# Point mutations in a nanobody modelled against a SprT-like protein

The starting design is a 121-residue nanobody (VHH) that has no reliable predicted placement on its target, a SprT-like domain-containing protein from Terriglobia. Structures and changes in binding alike are computed here, not measured in the laboratory.

The target sequence, possibly one domain of the protein, is: MPDLRGAAVRVESAAGLRDRRGPVHAGAFLRERRIALDCTRAEFPRILVHEVAHFAWLRLGNAARRSYENVVSAELRRGTRGELGWSAEWRKIALAEGDEVRRTRRWREYCCESFCDTAAWMYSGLRQHEEFTLGTRGRRARREWFERNVGERALSI

The starting nanobody is: QVQLVETGGGLVQPGGSLRLSCTASGFTFSSYSMHWVRQAPGKGLEWLSGIFYSGILAFYADSVKGRFTISRDNAKNTLYLQMNSLQPDDTAVYFCAKGKGAGLGIDMDYWGQGTQVTVSS

Folding the sequences together gives this model.
């Protein structure tokens, strides 16, 4: 995992976490600088990195966010299936025609979750997971983006 | 050669506050996660809090969240635990522990001798 830079983030266990769609394993509370986790020990590294990545996505500049969007936009144009986590996958499936071009809220949320699930795949230490369904070409392009834009430098959160 | 020395324990009234310190030597402090663990009289060990090598990510058990704050000063090789709203069941020996790695693993390999905290009227 790259070095982190920024104010401290409290990570706390919780029970019965929910969002608008029902039970969830975690939540990131950006203004409070808090992460709540309700997950198994086996899922902990992946879920933690995903939630930390929400803080990182917020701290990226517009240019960096747009360049990541270009990576996933190219995947969509090629008809690439799969994702690196369920959070991104269901949002990808829910995209409607015009969302990418207009950069709707649905598109922006997909890109954020895609970034967070990809960070979890890159940095959690897991090589395999049932939710890792993106093919090799997509994984390579996303890894290259992270190496150029996150790489060895401290990641602002 | 690894040494962890806890200080700051003592007697405090219910509702009071204490700040524990743990001074580390014999290893590169800034490369490892650090933890606080306590043992109440006649009880087993209870993990309370941990902090990643950089001090950015801090973790808390349910029993202490909202009341305790872990922090570290890597320049001074020192770990801290700020304890607020103390209650009699917080009475325990408090130990500082070194993690085996920088963060994601929670295994601990070295421990201090502990400092007594007593919460009593």
């Amino acid at each position: 995992m790259p070095d982190l830079r920024g104010a401290a983030v409290r990570v706390e266990s919780a029970a019965g976490l929910r969002d608008r769609r029902g039970p969830v394993h975690a939540g990131a509370f950006l203004r409070e600088r808090r992460i709540a986790l309700d997950c198994t020990r086996a899922e902990f590294p992946r879920i933690l990195v995903h939630e930390v990545a929400h803080f990182a996505w917020l701290r990226l500049g517009n240019a960096a966010r747009r360049s990541y969007e270009n990576v996933v936009s190219a995947e969509l144009r090629r008809g690439t299936r799969g994702e690196l986590g369920w959070s991104a996958e269901w949002r990808k499936i829910a995209l409607a025609e015009g969302d990418e071009v207009r950069r709707t809220r649905r598109w922006r949320e997909y890109c954020c979750e895609s970034f967070c699930d990809t960070a979890a795949w890159m940095y959690s230490g897991l090589r395999q997971h049932e939710e890792f369904t993106l093919g090799t070409r997509g994984r390579r392009a996303r890894r290259e983006w992270f190496e150029r834009n996150v790489g060895e430098r401290a990641l602002s959160i | 050669q690894v040494q962890l020395v806890e200080t700051g324990g003592g007697l405090v009234q219910p509702g009071g506050s204490l700040r524990l310190s743990c001074t580390a030597s014999g290893f590169t402090f800034s490369s490892y996660s650090m933890h606080w663990v306590r043992q109440a009289p006649g009880k087993g060990l209870e993990w309370l809090s941990g902090i990643f090598y950089s001090g950015i990510l801090a973790f808390y058990a349910d029993s202490v969240k909202g009341r305790f704050t872990i922090s570290r000063d890597n320049a001074k090789n020192t770990l801290y635990l700020q304890m607020n709203s103390l209650q009699p069941d917080d009475t325990a020996v408090y130990f500082c522990a070194k993690g085996k790695g920088a963060g994601l693993g929670i295994d601990m390999d070295y421990w201090g001798q502990g400092t007594q905290v007593t919460v009593s009227s």

Numbering runs sequentially along each chain and follows no antibody scheme. Each design makes one mutation in the incumbent, the best sequence so far, and is ranked against it.

## Y53F

Y53F removes the hydroxyl from Tyr53 in the nanobody's CDR2, a residue whose contacts are unknown while the pose is unsettled. The design ranks worse, and the start remains the incumbent. Because phenylalanine keeps the ring, the result suggests a role for the hydroxyl, but the complex is too uncertain to identify a partner.

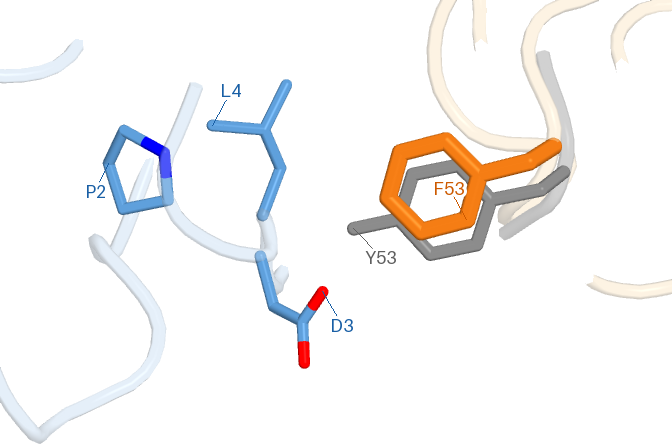
Y53F, with the old side chain in gray, the new one in orange, and target residues Pro2, Asp3 and Leu4 in blue. Throughout, dashed lines are the polar contacts of just the one model drawn; the discussion ignores those that don't recur across predictions.

## A58P

Ala58 of CDR2, also without assignable contacts, becomes proline. This mutation is predicted to impair binding and is dropped. No dependable pose emerges. Proline restricts the backbone and has no amide hydrogen to donate, and either property could be costly here.

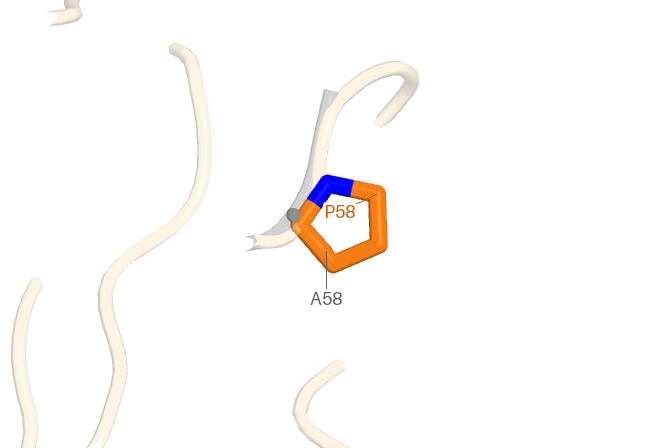
A58P, with the old binder laid onto the new pose and no target residue near enough to draw.

## I56G

I56G strips the side chain from CDR2 residue Ile56, which has no defined partner in the starting design. The calculation disfavors it, so isoleucine stays. Placement remains uncertain, leaving lost hydrophobic surface and a more flexible loop as possible causes.

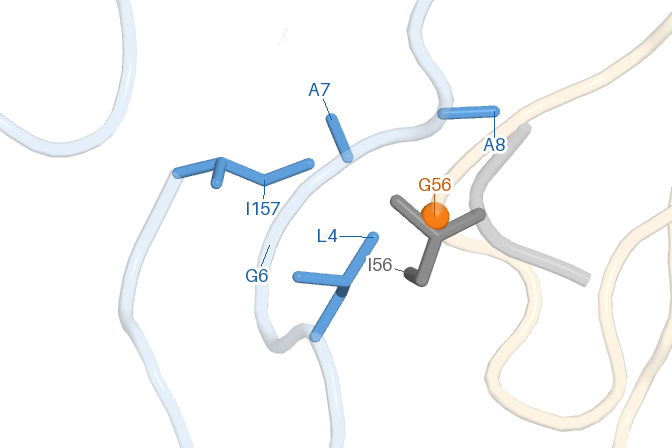
I56G, shown with target residues Leu4, Gly6, Ala7, Ala8 and Ile157.

## A58V

The nanobody's Ala58, still without known contacts, is enlarged to the β-branched valine. The design ranks about level with the incumbent and does not replace it. This modest gain in hydrophobic bulk leaves the pose unresolved.

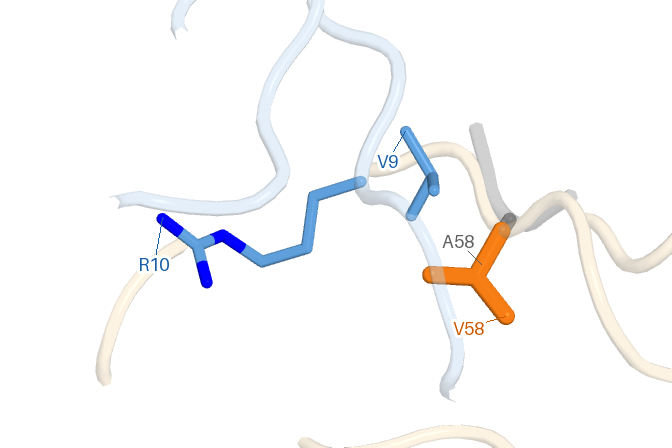
A58V beside target residues Val9 and Arg10.

## L57D

L57D puts a negative charge in place of CDR2 residue Leu57, whose surroundings on the target are undetermined. The variant is expected to be a weaker binder and is set aside. It too lacks a trustworthy pose, although a carboxylate would be costly if this position needs to be buried.

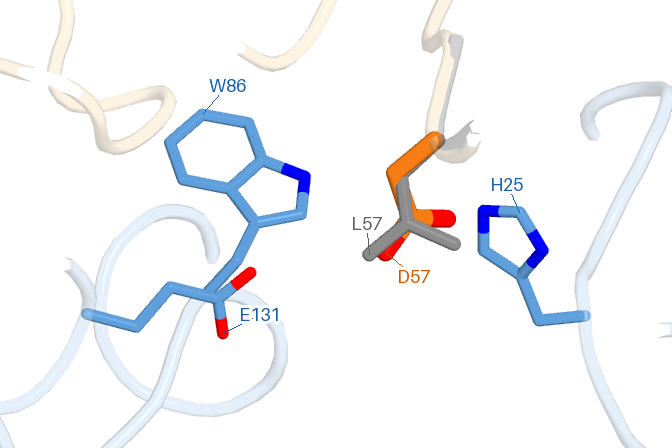
L57D, with the old binder laid onto the new pose and target residues His25, Trp86 and Glu131 drawn.

## I56F

Here the nanobody's Ile56, with no established contacts, becomes a larger aromatic residue. I56F ranks worse and is not kept. No reliable geometry explains the result, but since glycine is also disfavored, the position may prefer an aliphatic side chain of intermediate size.

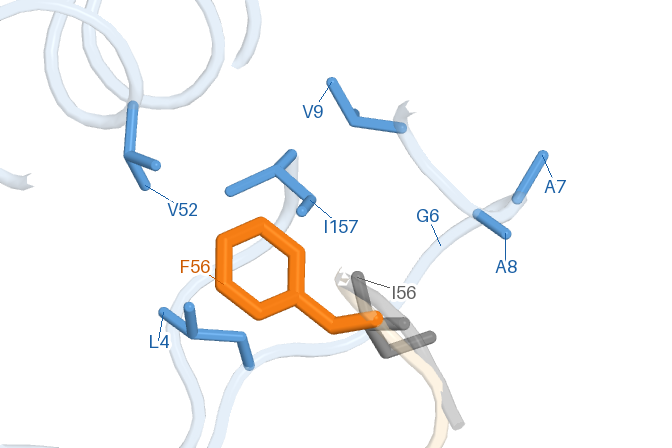
I56F among target residues Leu4, Gly6, Ala7, Ala8, Val9, Val52 and Ile157.

## L104W

In CDR3, Leu104, whose partners are likewise undefined, is replaced by tryptophan. Predicted binding is essentially unchanged, and the start remains the incumbent. The large indole ring does not settle the nanobody on any particular site.

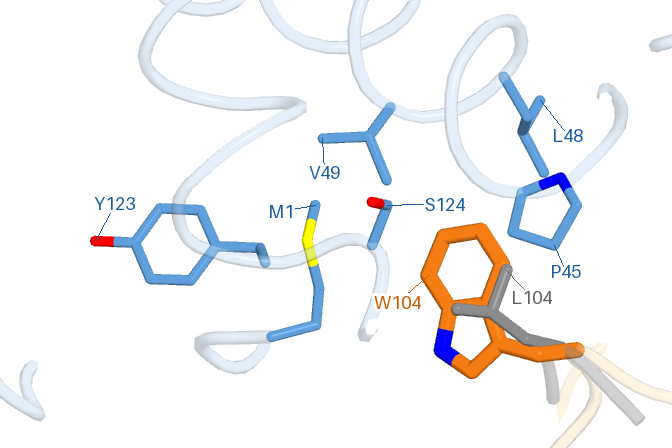
L104W with target residues Met1, Pro45, Leu48, Val49, Tyr123 and Ser124.

## A58L

A58L gives the nanobody's Ala58, which has no assignable contacts, a longer aliphatic side chain. The design ranks far better and becomes the incumbent.

The nanobody now adopts a well-defined pose. Leu58 rests against target Ala8, and its backbone hydrogen-bonds to the backbone of target Val9 and Val11. Both valines lie in a strand, so CDR2 pairs with the target much as neighboring strands do in a β-sheet.

Such pairing would be difficult for proline, consistent with A58P. Strand propensity alone cannot be the explanation, however, because valine suits strands well and makes no difference. Leucine's longer reach probably supplies packing that alanine and valine cannot.

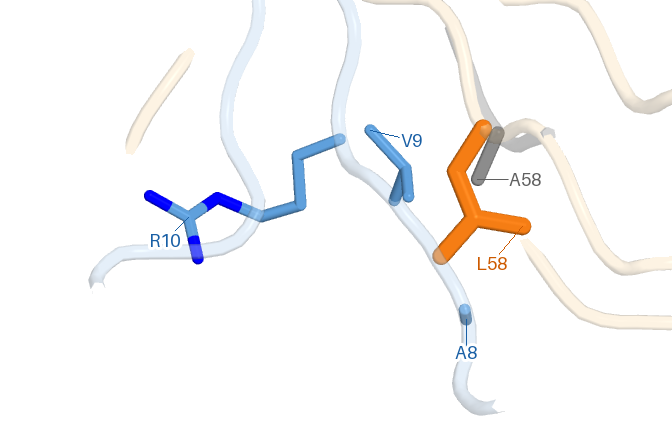
A58L alongside target residues Ala8, Val9 and Arg10.

## I106L

In the A58L incumbent, CDR3 residue Ile106 lies against target Arg41, and I106L moves its branch point one carbon outward. The mutation is predicted to improve binding and is carried forward.

Leu106 instead contacts Phe44, in the same helical region of the target. Elsewhere, nanobody Leu57 loses contact with target Leu4, and nanobody Lys65 loses its hydrogen bond to the backbone of target Ser13. An aromatic ring is plausibly a better partner for an aliphatic side chain than arginine is, enough to outweigh these losses.

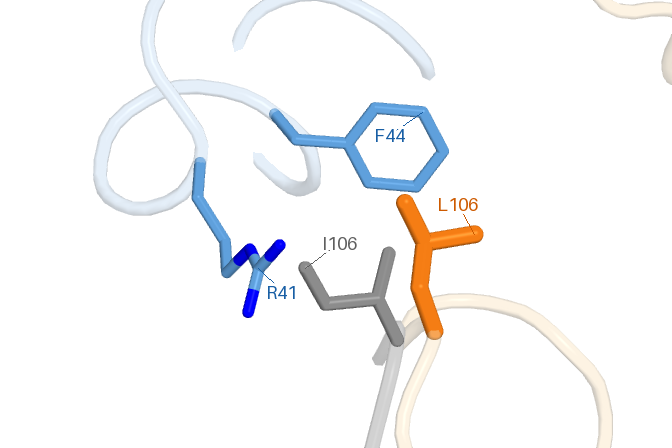
I106L with target residues Arg41 and Phe44.

## S33T

Ser33 in CDR1 makes no persistent contact with the target, and S33T adds a methyl group to it in the A58L/I106L incumbent. The calculation strongly disfavors the mutation, and serine is retained.

Thr33 does not engage the target either. Nanobody Ile56 loses target Arg5, while nanobody Leu57 and Leu104 pick up target Leu4 and Pro45, respectively. These shifts do not explain so large a penalty, which may come indirectly from crowding among the nanobody's own loops.

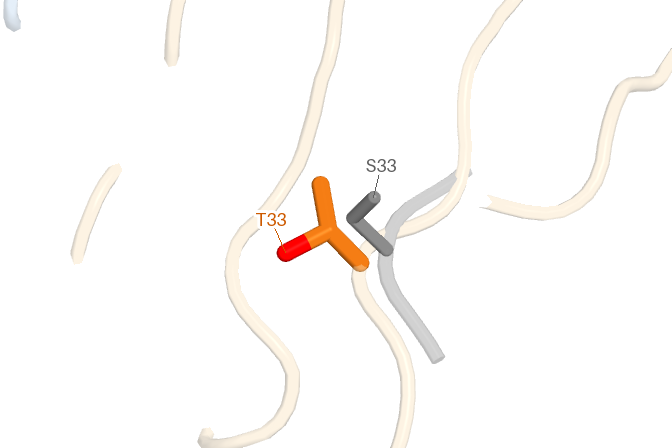
S33T, with no target residue close enough to be shown.

## S54N

S54N replaces CDR2 residue Ser54, which has no stable contact with the target, with the longer asparagine. The design is favored by the calculation, making S54N/A58L/I106L the incumbent.

Asn54 hydrogen-bonds to the backbone of Leu4 in the target's N-terminal loop. Nanobody Phe52 now also meets Leu4, and the bond from nanobody Lys65 to target Ser13 returns. The amide probably spans a gap that serine cannot, and may steady the loop against its hydrophobic neighbors.

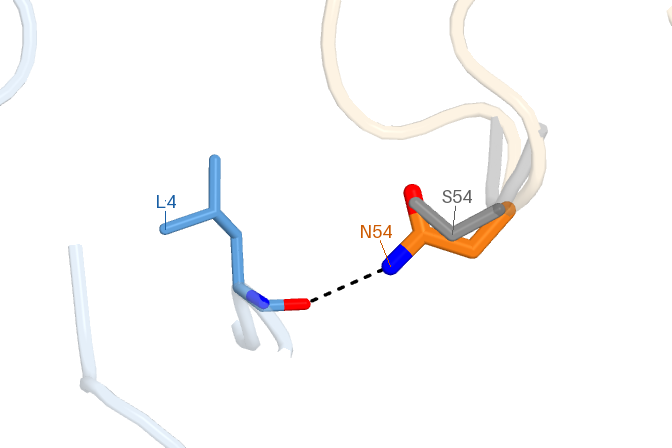
S54N next to target residue Leu4.

## L57Y

In the incumbent, nanobody Leu57 nestles among target Leu4, Val9, Leu48 and Val52, where loop, strand and helix meet. L57Y replaces it with tyrosine. The variant is expected to be a far weaker binder and is rejected.

The nanobody can no longer be placed with confidence. A rigid ring with a polar tip is probably too large for this hydrophobic pocket. Together with L57D, the result suggests that the site needs a nonpolar side chain of about leucine's size.

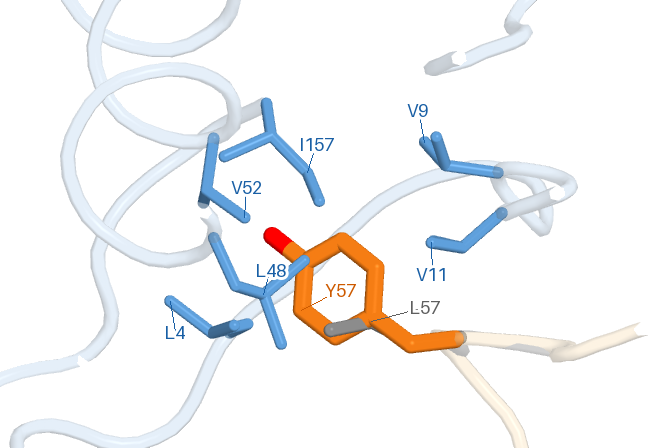
L57Y with target residues Leu4, Val9, Val11, Leu48, Val52 and Ile157.

## G103D

Gly103 in CDR3 only grazes target Phe44 and Leu48, and G103D gives it a charged side chain. The design ranks worse, so glycine stays.

Asp103 finds no lasting partner. Although nanobody Leu58 gains target Arg10, nanobody Phe52, Leu104 and Leu106 part from target Leu4, Met1 and Phe44, respectively. A carboxylate may be unwelcome beside this nonpolar surface, or CDR3 may depend on a backbone shape that glycine adopts more easily.

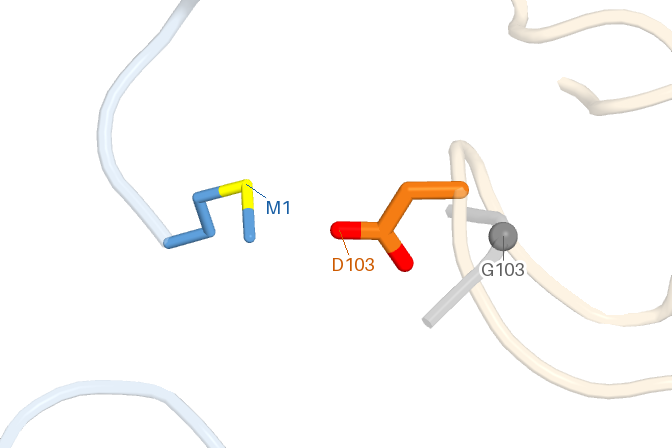
G103D, shown with target residue Met1.

## Y53G

The incumbent's Tyr53 hydrogen-bonds to target Asp3, and Y53G removes its whole side chain. This is predicted to impair binding, and the incumbent stands.

Gly53 makes no consistent contact. Nanobody Leu58 again gains target Arg10, but nanobody Phe52, Leu57 and Leu106 lose target Leu4, Leu48 and Phe44, respectively. The spread of these losses suggests that tyrosine helps to seat the wider interface.

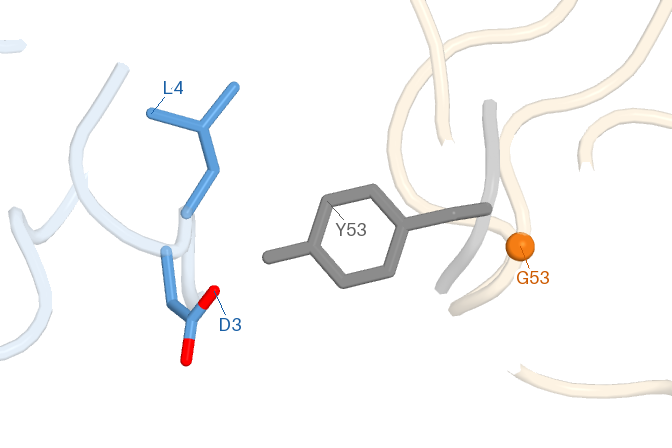
Y53G near target residues Asp3 and Leu4.

## Y53K

Y53K exchanges the same tyrosine, the hydrogen-bond partner of target Asp3, for a positively charged lysine. The calculation disfavors the design, and it is not adopted.

Lys53 does form a salt bridge with Asp3, and nanobody Leu104 gains target Pro45. However, nanobody Phe52 loses target Leu4, and nanobody Ile56 loses target Arg5 and Gly6. The charge pair apparently fails to repay the looser packing along this loop. With phenylalanine, glycine and lysine all ranking below tyrosine, both the ring and its hydroxyl seem to matter.

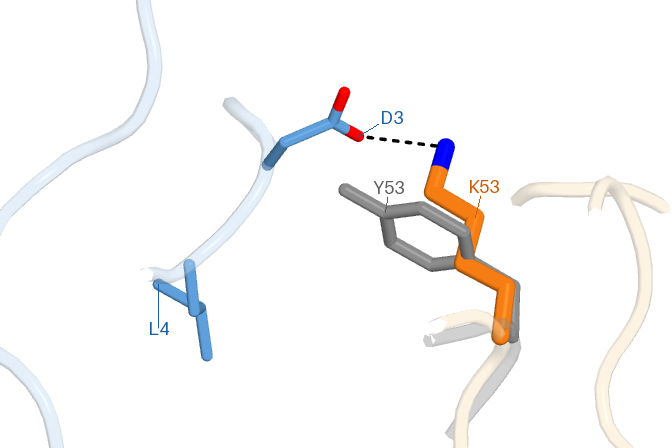
Y53K near target residues Asp3 and Leu4.

## S54N/A58L/I106L

The best design overall carries S54N/A58L/I106L. It ranks far better than the start, and its interface is predicted with confidence.

Its sequence is: QVQLVETGGGLVQPGGSLRLSCTASGFTFSSYSMHWVRQAPGKGLEWLSGIFYNGILLFYADSVKGRFTISRDNAKNTLYLQMNSLQPDDTAVYFCAKGKGAGLGLDMDYWGQGTQVTVSS

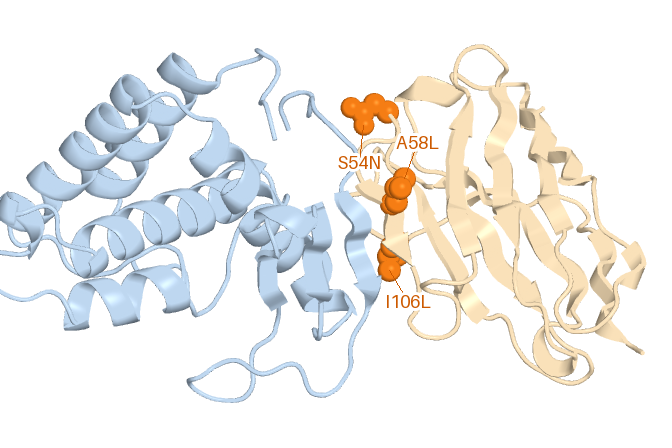
The whole final complex, with the target in pale blue, the nanobody in pale orange and the S54N/A58L/I106L side chains as orange spheres.

The predictions favor a binder that pairs its backbone with the target strand from Val9 to Ser13, here through Ile56, Leu58 and framework Tyr60, with Asp62 and Lys65 adding hydrogen bonds at the Ser13 end. Hydrophobic side chains flank this pairing. Leucine is preferred at binder position 58, against target Ala8, and at 57, in the pocket. Isoleucine is preferred at 56, along the target's N-terminal loop, while binder Phe59 spans target Val11, Phe44 and Leu48.

At that loop, the calculation also favors polar groups with sufficient reach: tyrosine at binder position 53 for target Asp3, and asparagine at 54 for the backbone of target Leu4. On the helical side, CDR3 offers Leu104 to target Met1 and Val49, Leu106 to Phe44, and Asp107 for a salt bridge with Arg41.

Within the binder, the predictions argue against proline at 58, aspartate or tyrosine at 57, glycine or phenylalanine at 56, and every tested replacement of Tyr53. They also favor leaving Ser33 and Gly103 small, even though these residues make little or no contact with the target.